The target is a DUF6188 family protein from Rhodococcus fascians.

Target sequence: MTGPLRALISRSVTAVDVGCTLVLRTSGGYEILVESTLSASGSETDELEGSRYEHASNPLNFVGRVIEQARVSDDGALRLMFNDGTTLVAPADPDYEAWTISGPGGAMVVSMPGGGLAIWD

Starting nanobody, numbered sequentially along the chain: QVQLVESGGGLVQSGDSLRLSCTASGRPFSILDIGWYRQAPGKRRELVADIDRDDDIVYADSVKGRFTISRDNTKDTVYLQMNSLKPEDTAVYYCNAWDYSEDKDYWGKGTQVTVSS

The two are predicted to dock like this:
Amino acid sequence: MTGPLRALISRSVTAVDVGCTLVLRTSGGYEILVESTLSASGSETDELEGSRYEHASNPLNFVGRVIEQARVSDDGALRLMFNDGTTLVAPADPDYEAWTISGPGGAMVVSMPGGGLAIWD
Amino acid sequence: QVQLVESGGGLVQSGDSLRLSCTASGRPFSILDIGWYRQAPGKRRELVADIDRDDDIVYADSVKGRFTISRDNTKDTVYLQMNSLKPEDTAVYYCNAWDYSEDKDYWGKGTQVTVSS
Repeated sequence: MTGPLRALISRSVTAVDVGCTLVLRTSGGYEILVESTLSASGSETDELEGSRYEHASNPLNFVGRVIEQARVSDDGALRLMFNDGTTLVAPADPDYEAWTISGPGGAMVVSMPGGGLAIWD
Repeated sequence: QVQLVESGGGLVQSGDSLRLSCTASGRPFSILDIGWYRQAPGKRRELVADIDRDDDIVYADSVKGRFTISRDNTKDTVYLQMNSLKPEDTAVYYCNAWDYSEDKDYWGKGTQVTVSS
């Protein structure tokens, strides 16, 4: 098993950028780009459907959180759990790339349309 | 439906070793990622070690070099060997199984580990 997914575990979020997409940057030089709708447990999240871009309930609230789980389900959903117990879920998109994880040395995982993964080490 | 049974907890002295076991049933073991989490009184549950279905292992920094996770697919069991135990390791230890095909978590009832100074 390779790619940057499990390398996210124990990394802290160092920056959050909210623009056309959500970008989380972590210690160790990783970047998580989300183009699909996010949801978070324990917060009053927007619907998973709707505009291509939906915000987490407080994007700056992620800085300093530590990733304790980083998982991708069989249908391509990215699920991150943080040390405060919150989770973020970025489902696959049938028509578009939904999320990307990038790391040092060109390591990358891309959620392809339909939920398959493209992986570079 | 996955059932998880933990065993191996107990009361030990600082510096001692313990071995925890987690046996899973109900779903094919080959599709499960198994992890150990712990929760001390008044603290949030935290990851200790995780071994995925392809034997890729992650440890929390606080246990690296002291704890070893391993997986025996013939017995549907994951072990946590805990060496050089410290009072800070005192917690209820929970086994977690994640079924990636259904995206569902299952949790055991937990086993108490108490490390006295």

Every structure and binding effect described here is a computed prediction, not a measurement.

What happens when the nanobody takes D50→W/D54→V, both in CDR2?

Prediction: Predicted affinity is much lower, and the starting design remains the running best. D50 forms a salt bridge with the target's R6, while D54 only grazes the target's M1. The variant has no reliable pose, so its contacts are unknown. Trading a charge partner of R6 for a bulky ring is a plausible cause, but the two substitutions cannot be separated.

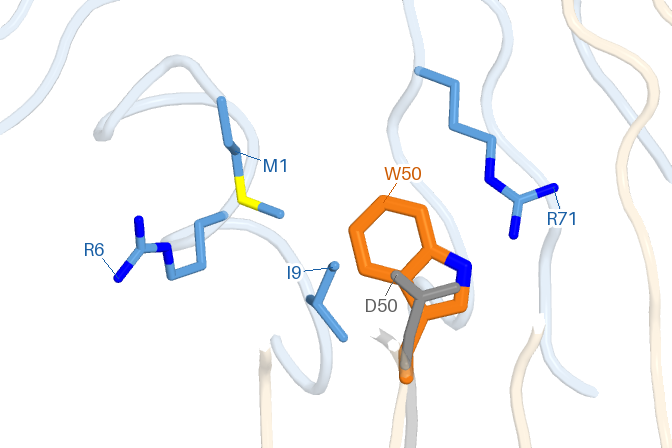
D50→W is shown with the target's M1, R6, I9 and R71, with the old side chain gray, the new one orange and target residues blue, as in all the close-ups. Each close-up shows one of several predicted models, with close polar atoms joined by dashes; the text counts only contacts that most of the models share.

How does D54→L/W98→D, in CDR2 and CDR3, compare?

Prediction: The calculation strongly disfavors it, and it is set aside. W98 lies against the target's R71, V72 and S73, a stretch of strand that a small, charged aspartate could hardly cover. That loss may matter more than the change at the peripheral D54, although the variant cannot be placed with enough confidence to tell.

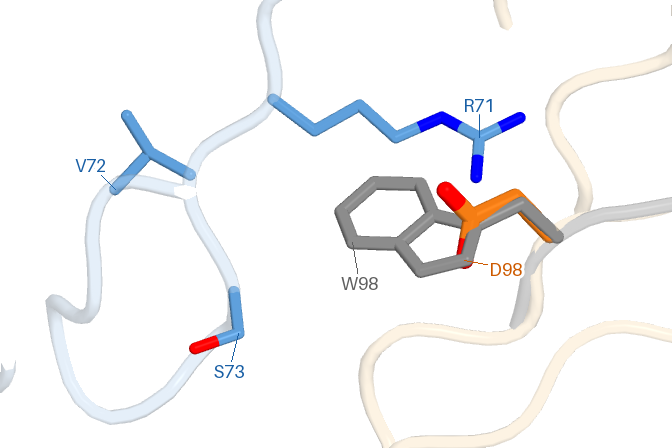
W98→D is shown with the target's R71, V72 and S73, the variant laid onto the earlier design's pose.

And D52→E alone, which lengthens a CDR2 side chain by one carbon?

Prediction: This variant is expected to be a far weaker binder and is dropped. D52 both rests against the target's R6 and forms a salt bridge with it. Glutamate keeps the charge, yet no dependable pose emerges, which suggests that the reach of the acid matters here too.

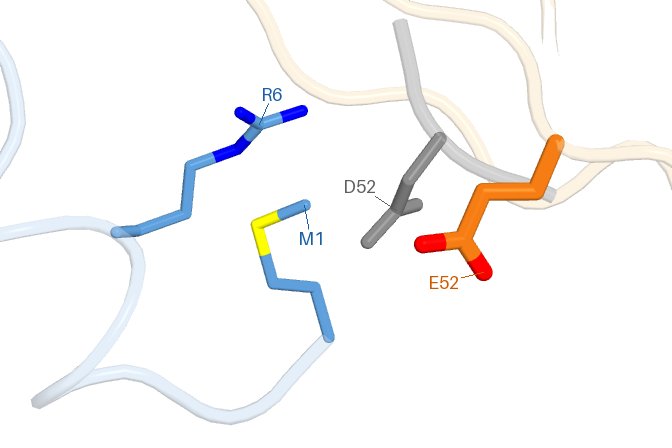
D52→E is shown beside the target's M1 and R6.

What about Y100→F/D103→N, both in CDR3?

Prediction: The pair is predicted to destabilize the complex, so the starting design stays. Like the tyrosine, F100 touches the target's D74 and hydrogen-bonds to it backbone to backbone. N103 still meets the target's S73 but, being neutral, loses the salt bridge to R79. The binder's D56 also loses its bridge to R6, while D50 gains one to R71. The lost charge pairs may contribute, but so may the missing hydroxyl.

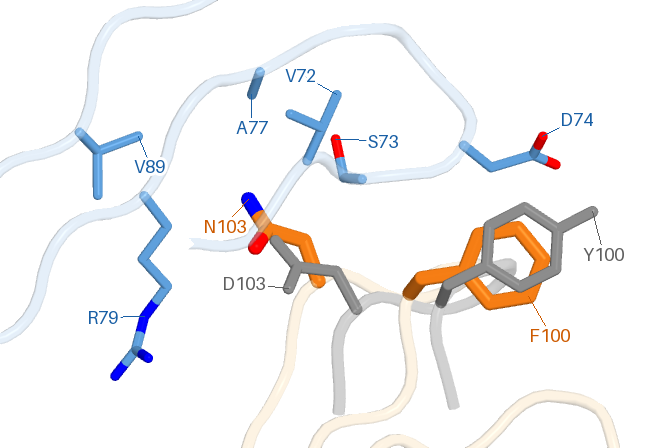
Y100→F/D103→N is shown with target residues including S73, D74 and R79.

Suppose the substitutions are Y59→D in CDR2 and D103→W in CDR3?

Prediction: Predicted affinity is lower, and neither is kept. Y59 only brushes the target's S10, and D59 makes no lasting contact. W103 spreads over the target's R71, V72, S73 and R79 but gives up the salt bridge to R79. A wider contact surface evidently does not guarantee an improvement, though either substitution could be responsible.

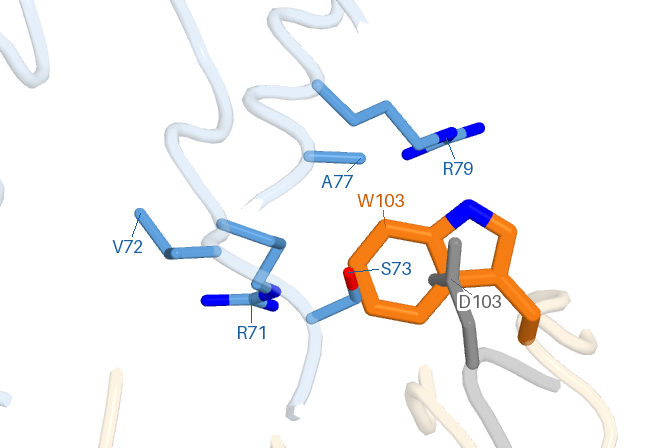
D103→W is shown with target residues including R71, V72, S73 and R79.

What does Y100→D do by itself in CDR3?

Prediction: It is disfavored by the calculation and discarded. The tyrosine's contact and backbone hydrogen bond with the target's D74 disappear. D100 touches the target's S73 instead and sits close to D74, where the two negative charges probably repel.

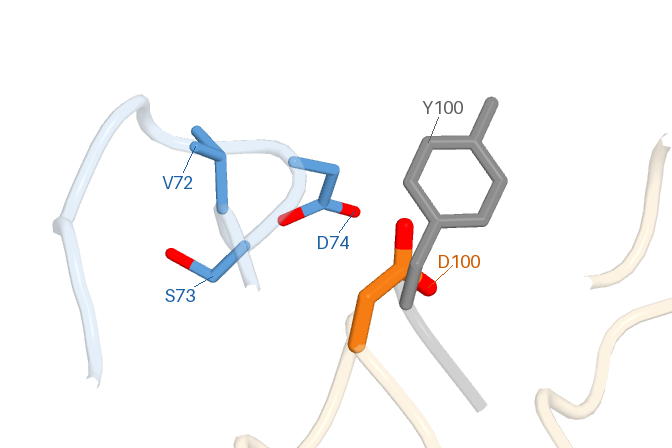
Y100→D is shown with the target's V72, S73 and D74.

How does the complex respond to W98→F, a smaller aromatic in CDR3?

Prediction: The variant is expected to be a stronger binder and becomes the running best. Where tryptophan covered the target's R71, V72 and S73, phenylalanine lies against R71 and R79, and arginines are good partners for an aromatic ring. The binder's D33 gains a salt bridge to R71, and its framework Y37 moves from the target's Q69 to E68 and M81. Some contacts go, including a hydrogen bond from the binder's R44 to the target's N83 backbone. The smaller ring seems to let the wider interface settle differently.

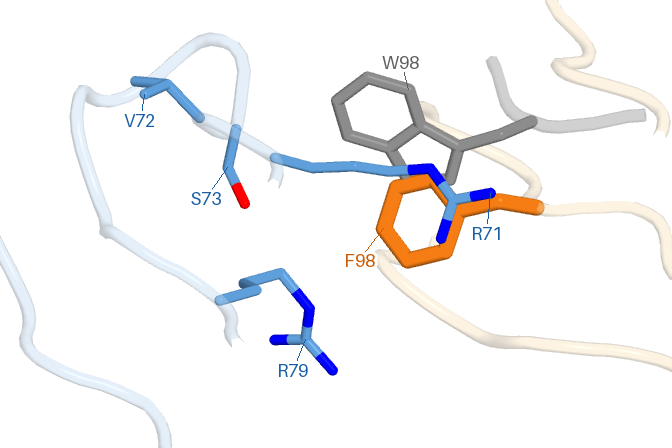
W98→F is shown with the target's R71, V72, S73 and R79.

With F98 in place, what comes of F98→I/D103→R in CDR3?

Prediction: Predicted affinity is far lower, so the running best stands. Isoleucine removes the ring that meets the target's R71 and R79. D103, which now hydrogen-bonds to the target's S73 and R79, becomes a positive residue in a position beside that arginine. Both changes could plausibly hurt, but without a trustworthy pose this is only inference.

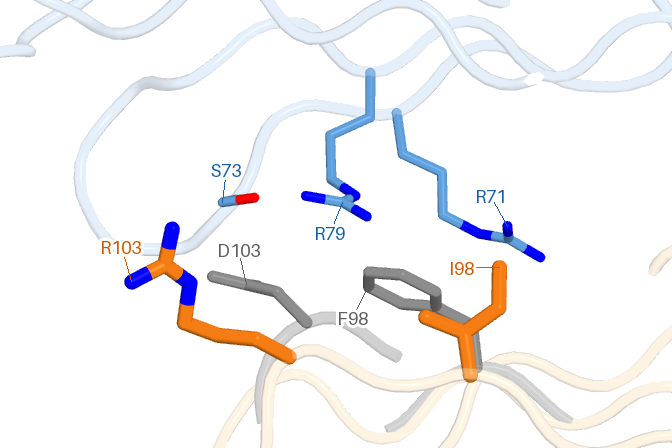
F98→I/D103→R is shown with the target's R71, S73 and R79, the variant laid onto the earlier design's pose.

What if D105→N takes a negative charge out of CDR3?

Prediction: Predicted affinity is about the same, and D105 is retained. Its salt bridge with the target's R71 gives way to a hydrogen bond from N105 to the target's Q69. The binder's D33 also comes to rest against R71, so the new contacts may make up for the lost bridge.

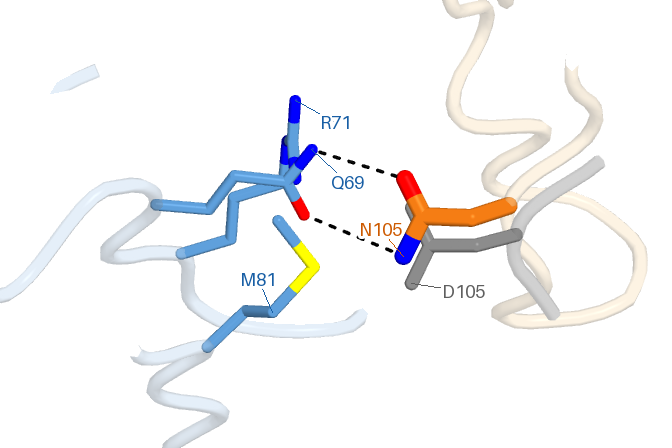
D105→N is shown with the target's Q69, R71 and M81.

Where does I31→L, in CDR1, leave the design?

Prediction: The calculation shows no real preference, and the running best is unchanged. Neither isoleucine nor leucine makes steady contact with the target, which fits a neutral exchange of similar side chains.

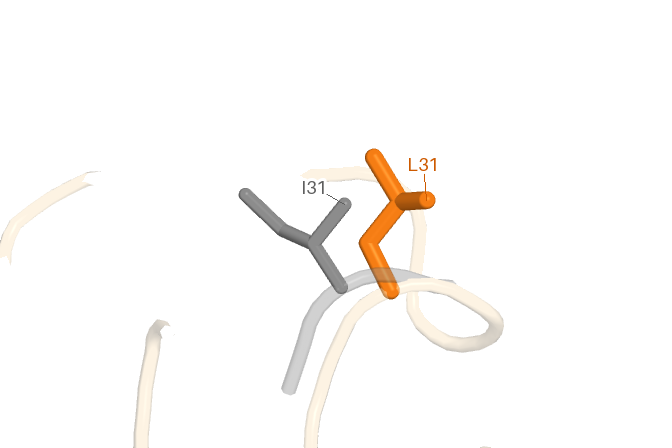
I31→L is shown with no target residue near enough to be drawn.

What follows from I57→T in CDR2 together with F98→W in CDR3?

Prediction: This variant is expected to be a weaker binder and is not adopted. Position 57 hardly touches the target's R6 with either side chain. W98 returns to the target's R71, V72 and S73, and the contacts gained with phenylalanine vanish: D33 with the target's R71, and Y37 with its E68 and M81. This mirrors the earlier single substitution and points to the tryptophan.

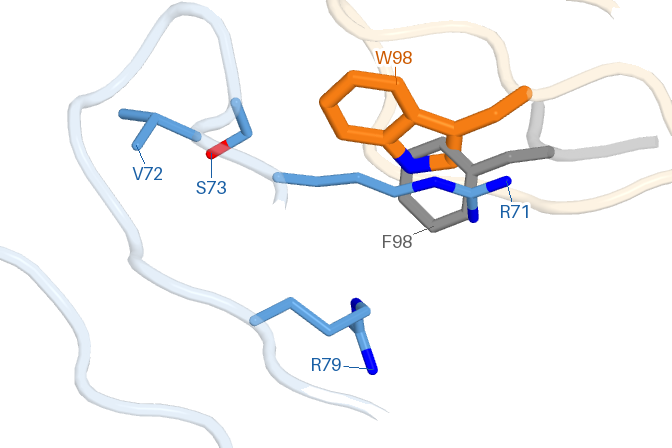
F98→W is shown with the target's R71, V72, S73 and R79.

How does Y100→F fare as the only change to the running best?

Prediction: It is predicted to destabilize the complex greatly, and tyrosine stays. In the running best, Y100 only skims the target's R71 through D74, whereas F100 settles against D74 with a backbone hydrogen bond. That looks like a gain, so the local contacts do not explain the result. Elsewhere the binder's D33 loses the target's R71 and Y37 loses E68, hinting that removing the hydroxyl affects the broader fit.

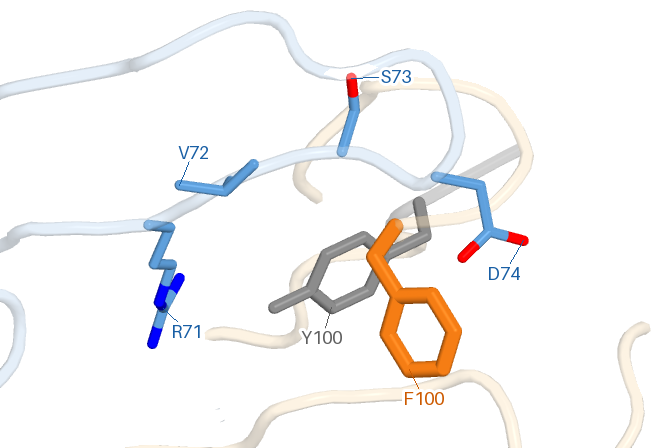
Y100→F is shown with the target's R71, V72, S73 and D74.

And Y100→I, a branched aliphatic side chain at the same position?

Prediction: The calculation disfavors it heavily, and it too is dropped. I100 also gains the contact and backbone hydrogen bond with the target's D74, but the nanobody shifts on the target. Salt bridges from the binder's R53 to D74 and from D56 to R6 are lost, as is the hydrogen bond from D103 to S73. One local bond seems poor compensation.

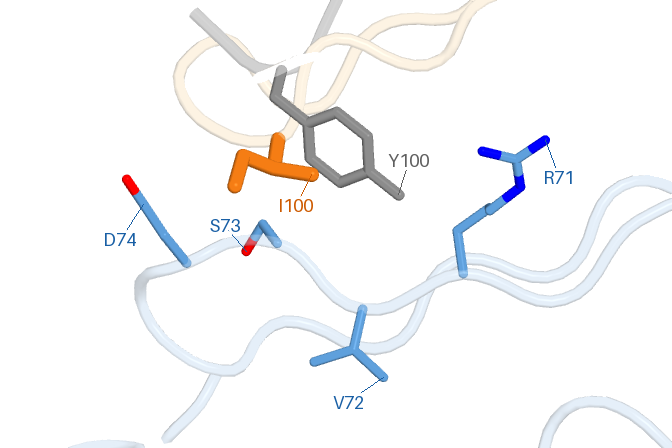
Y100→I is shown with the target's R71, V72, S73 and D74.

What is the effect of R53→Y/V58→L in CDR2?

Prediction: Predicted affinity is much lower, leaving the running best in place. R53 forms a salt bridge with the target's D74, and V58 sits against the target's R6 and I9. Tyrosine cannot supply the charge, and leucine might crowd its neighbors. The variant's pose is too uncertain to distinguish these explanations.

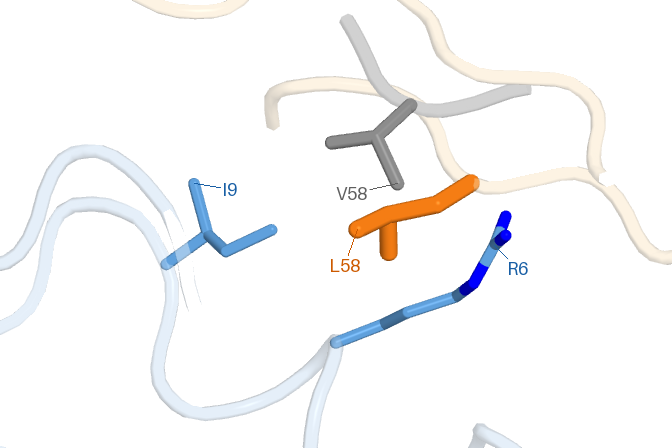
V58→L is shown with the target's R6 and I9.

What happens with D33→Y in CDR1?

Prediction: The variant is expected to be a much weaker binder, so D33 is kept. Y33 touches the target's R6 and R71 but cannot reproduce the aspartate's salt bridge to R71. The framework residues Y37 and R45 also lose the target's E68. This position appears to suit a small acid better than a large ring.

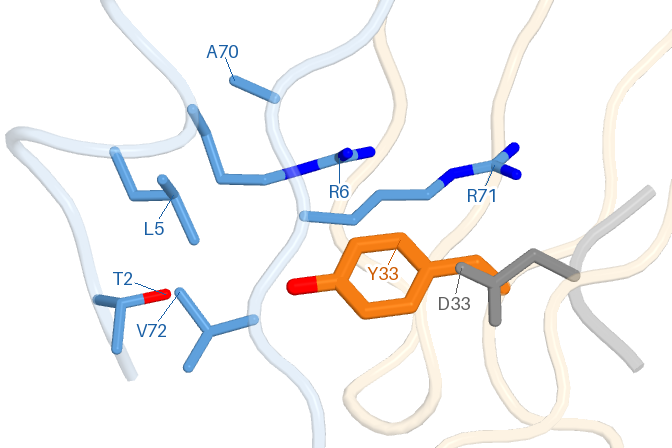
D33→Y is shown with target residues including R6, R71 and V72.

How about I57→T in CDR2, this time with F98→Y in CDR3?

Prediction: Predicted affinity is essentially unchanged, and the pair is not carried forward. T57, like the isoleucine, barely reaches the target's R6. Y98 keeps the contact with the target's R71 but not R79, while the binder's N96 gains a hydrogen bond to R71. A six-membered ring seems acceptable with or without a hydroxyl. Since T57 is tolerated here, tryptophan is the likelier cause of the earlier drop with I57→T/F98→W.

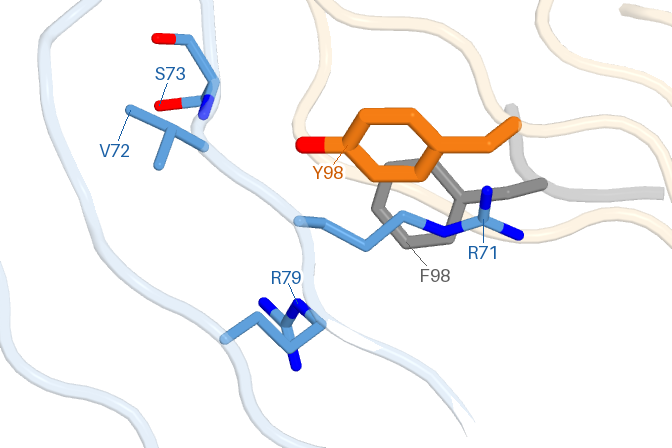
F98→Y is shown with the target's R71, V72, S73 and R79.

What does the calculation make of I34→L in CDR1 with D103→P in CDR3?

Prediction: The pair is predicted to stabilize the complex, and this variant becomes the running best. Position 34 has no steady target contact before or after. D103 hydrogen-bonded to the target's S73 and R79 but also sat near the like charge of its D75. P103 rests against S73 and R79 without that charge, and the binder's Y100 gains contact with the target's V72. Relief of repulsion and a stiffer loop are plausible reasons, although an indirect contribution from L34 cannot be excluded.

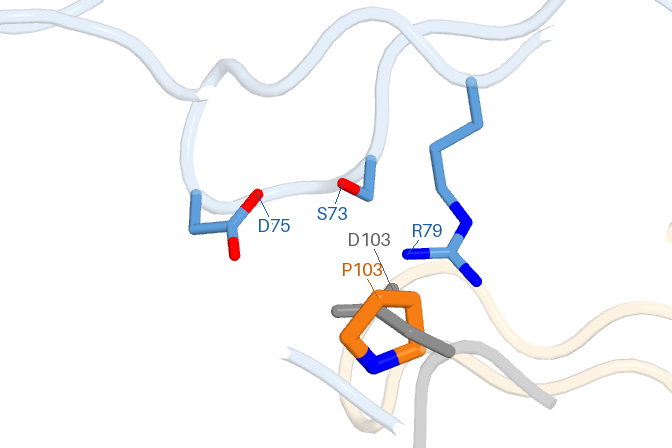
D103→P is shown with the target's S73, D75 and R79.

From there, what comes of P103→E/D105→I in CDR3?

Prediction: Predicted affinity is far lower, and neither substitution is kept. E103 gains a salt bridge to the target's R79 and a hydrogen bond to S73, but brings a negative charge back near D75. I105 touches the target's M81 in place of bridging to R71, and the binder's D50 loses both R71 and Q69. Since D105→N was tolerated, losing the bridge from position 105 is unlikely to be the whole explanation.

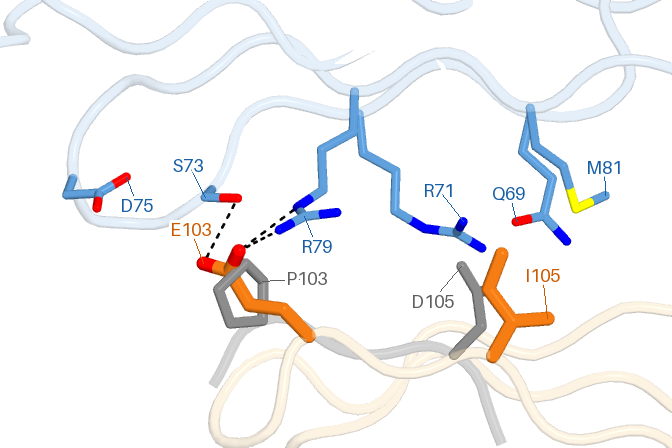
P103→E/D105→I is shown with target residues including R71, D75, R79 and M81.

The best design overall carries I34→L/W98→F/D103→P. It is expected to be a far stronger binder than the starting nanobody, and its interface is modelled with confidence.

Final sequence: QVQLVESGGGLVQSGDSLRLSCTASGRPFSILDLGWYRQAPGKRRELVADIDRDDDIVYADSVKGRFTISRDNTKDTVYLQMNSLKPEDTAVYYCNAFDYSEPKDYWGKGTQVTVSS

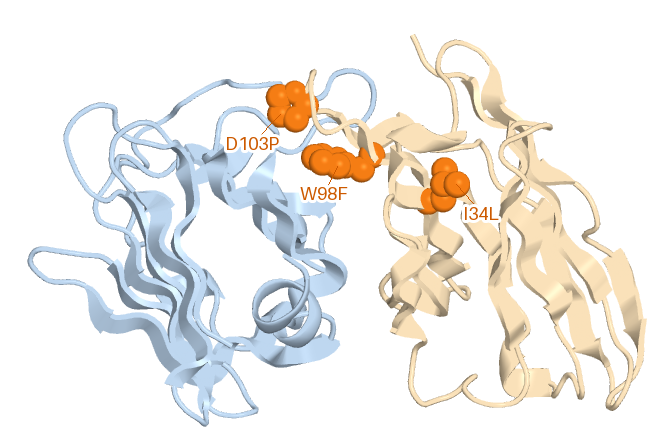
The final complex is shown with the target pale blue, the binder pale orange and the side chains that differ from the start as orange spheres.

So what does this target want from a binder? The predictions favor short acidic side chains around two of its arginines: the binder's D50, D52 and D56 at R6, and D33, D50 and D105 at R71. Of these, D105 can give way to asparagine with little predicted effect. The binder's R53 and R45 supply the opposite charge to the target's D74 and E68. Nonpolar contacts complete the interface, with V58 on the target's I9 and the framework residues Y37 and W107 on its M81.

In CDR3, the predictions favor phenylalanine at 98, against the target's R71 and R79, with tyrosine apparently tolerated and tryptophan less suitable. They favor tyrosine at 100 over phenylalanine, isoleucine and aspartate. At 103 they favor a compact, uncharged proline against the target's S73 and R79, though it was tried only alongside L34.

The predictions argue against lengthening D52, replacing the acids at 33 or 50 with large rings, removing the aromatic ring at 98, and placing negative charge close to the target's D74 or D75. The cases against changing 50, removing the ring at 98 and approaching D75 rest on paired substitutions and are less certain.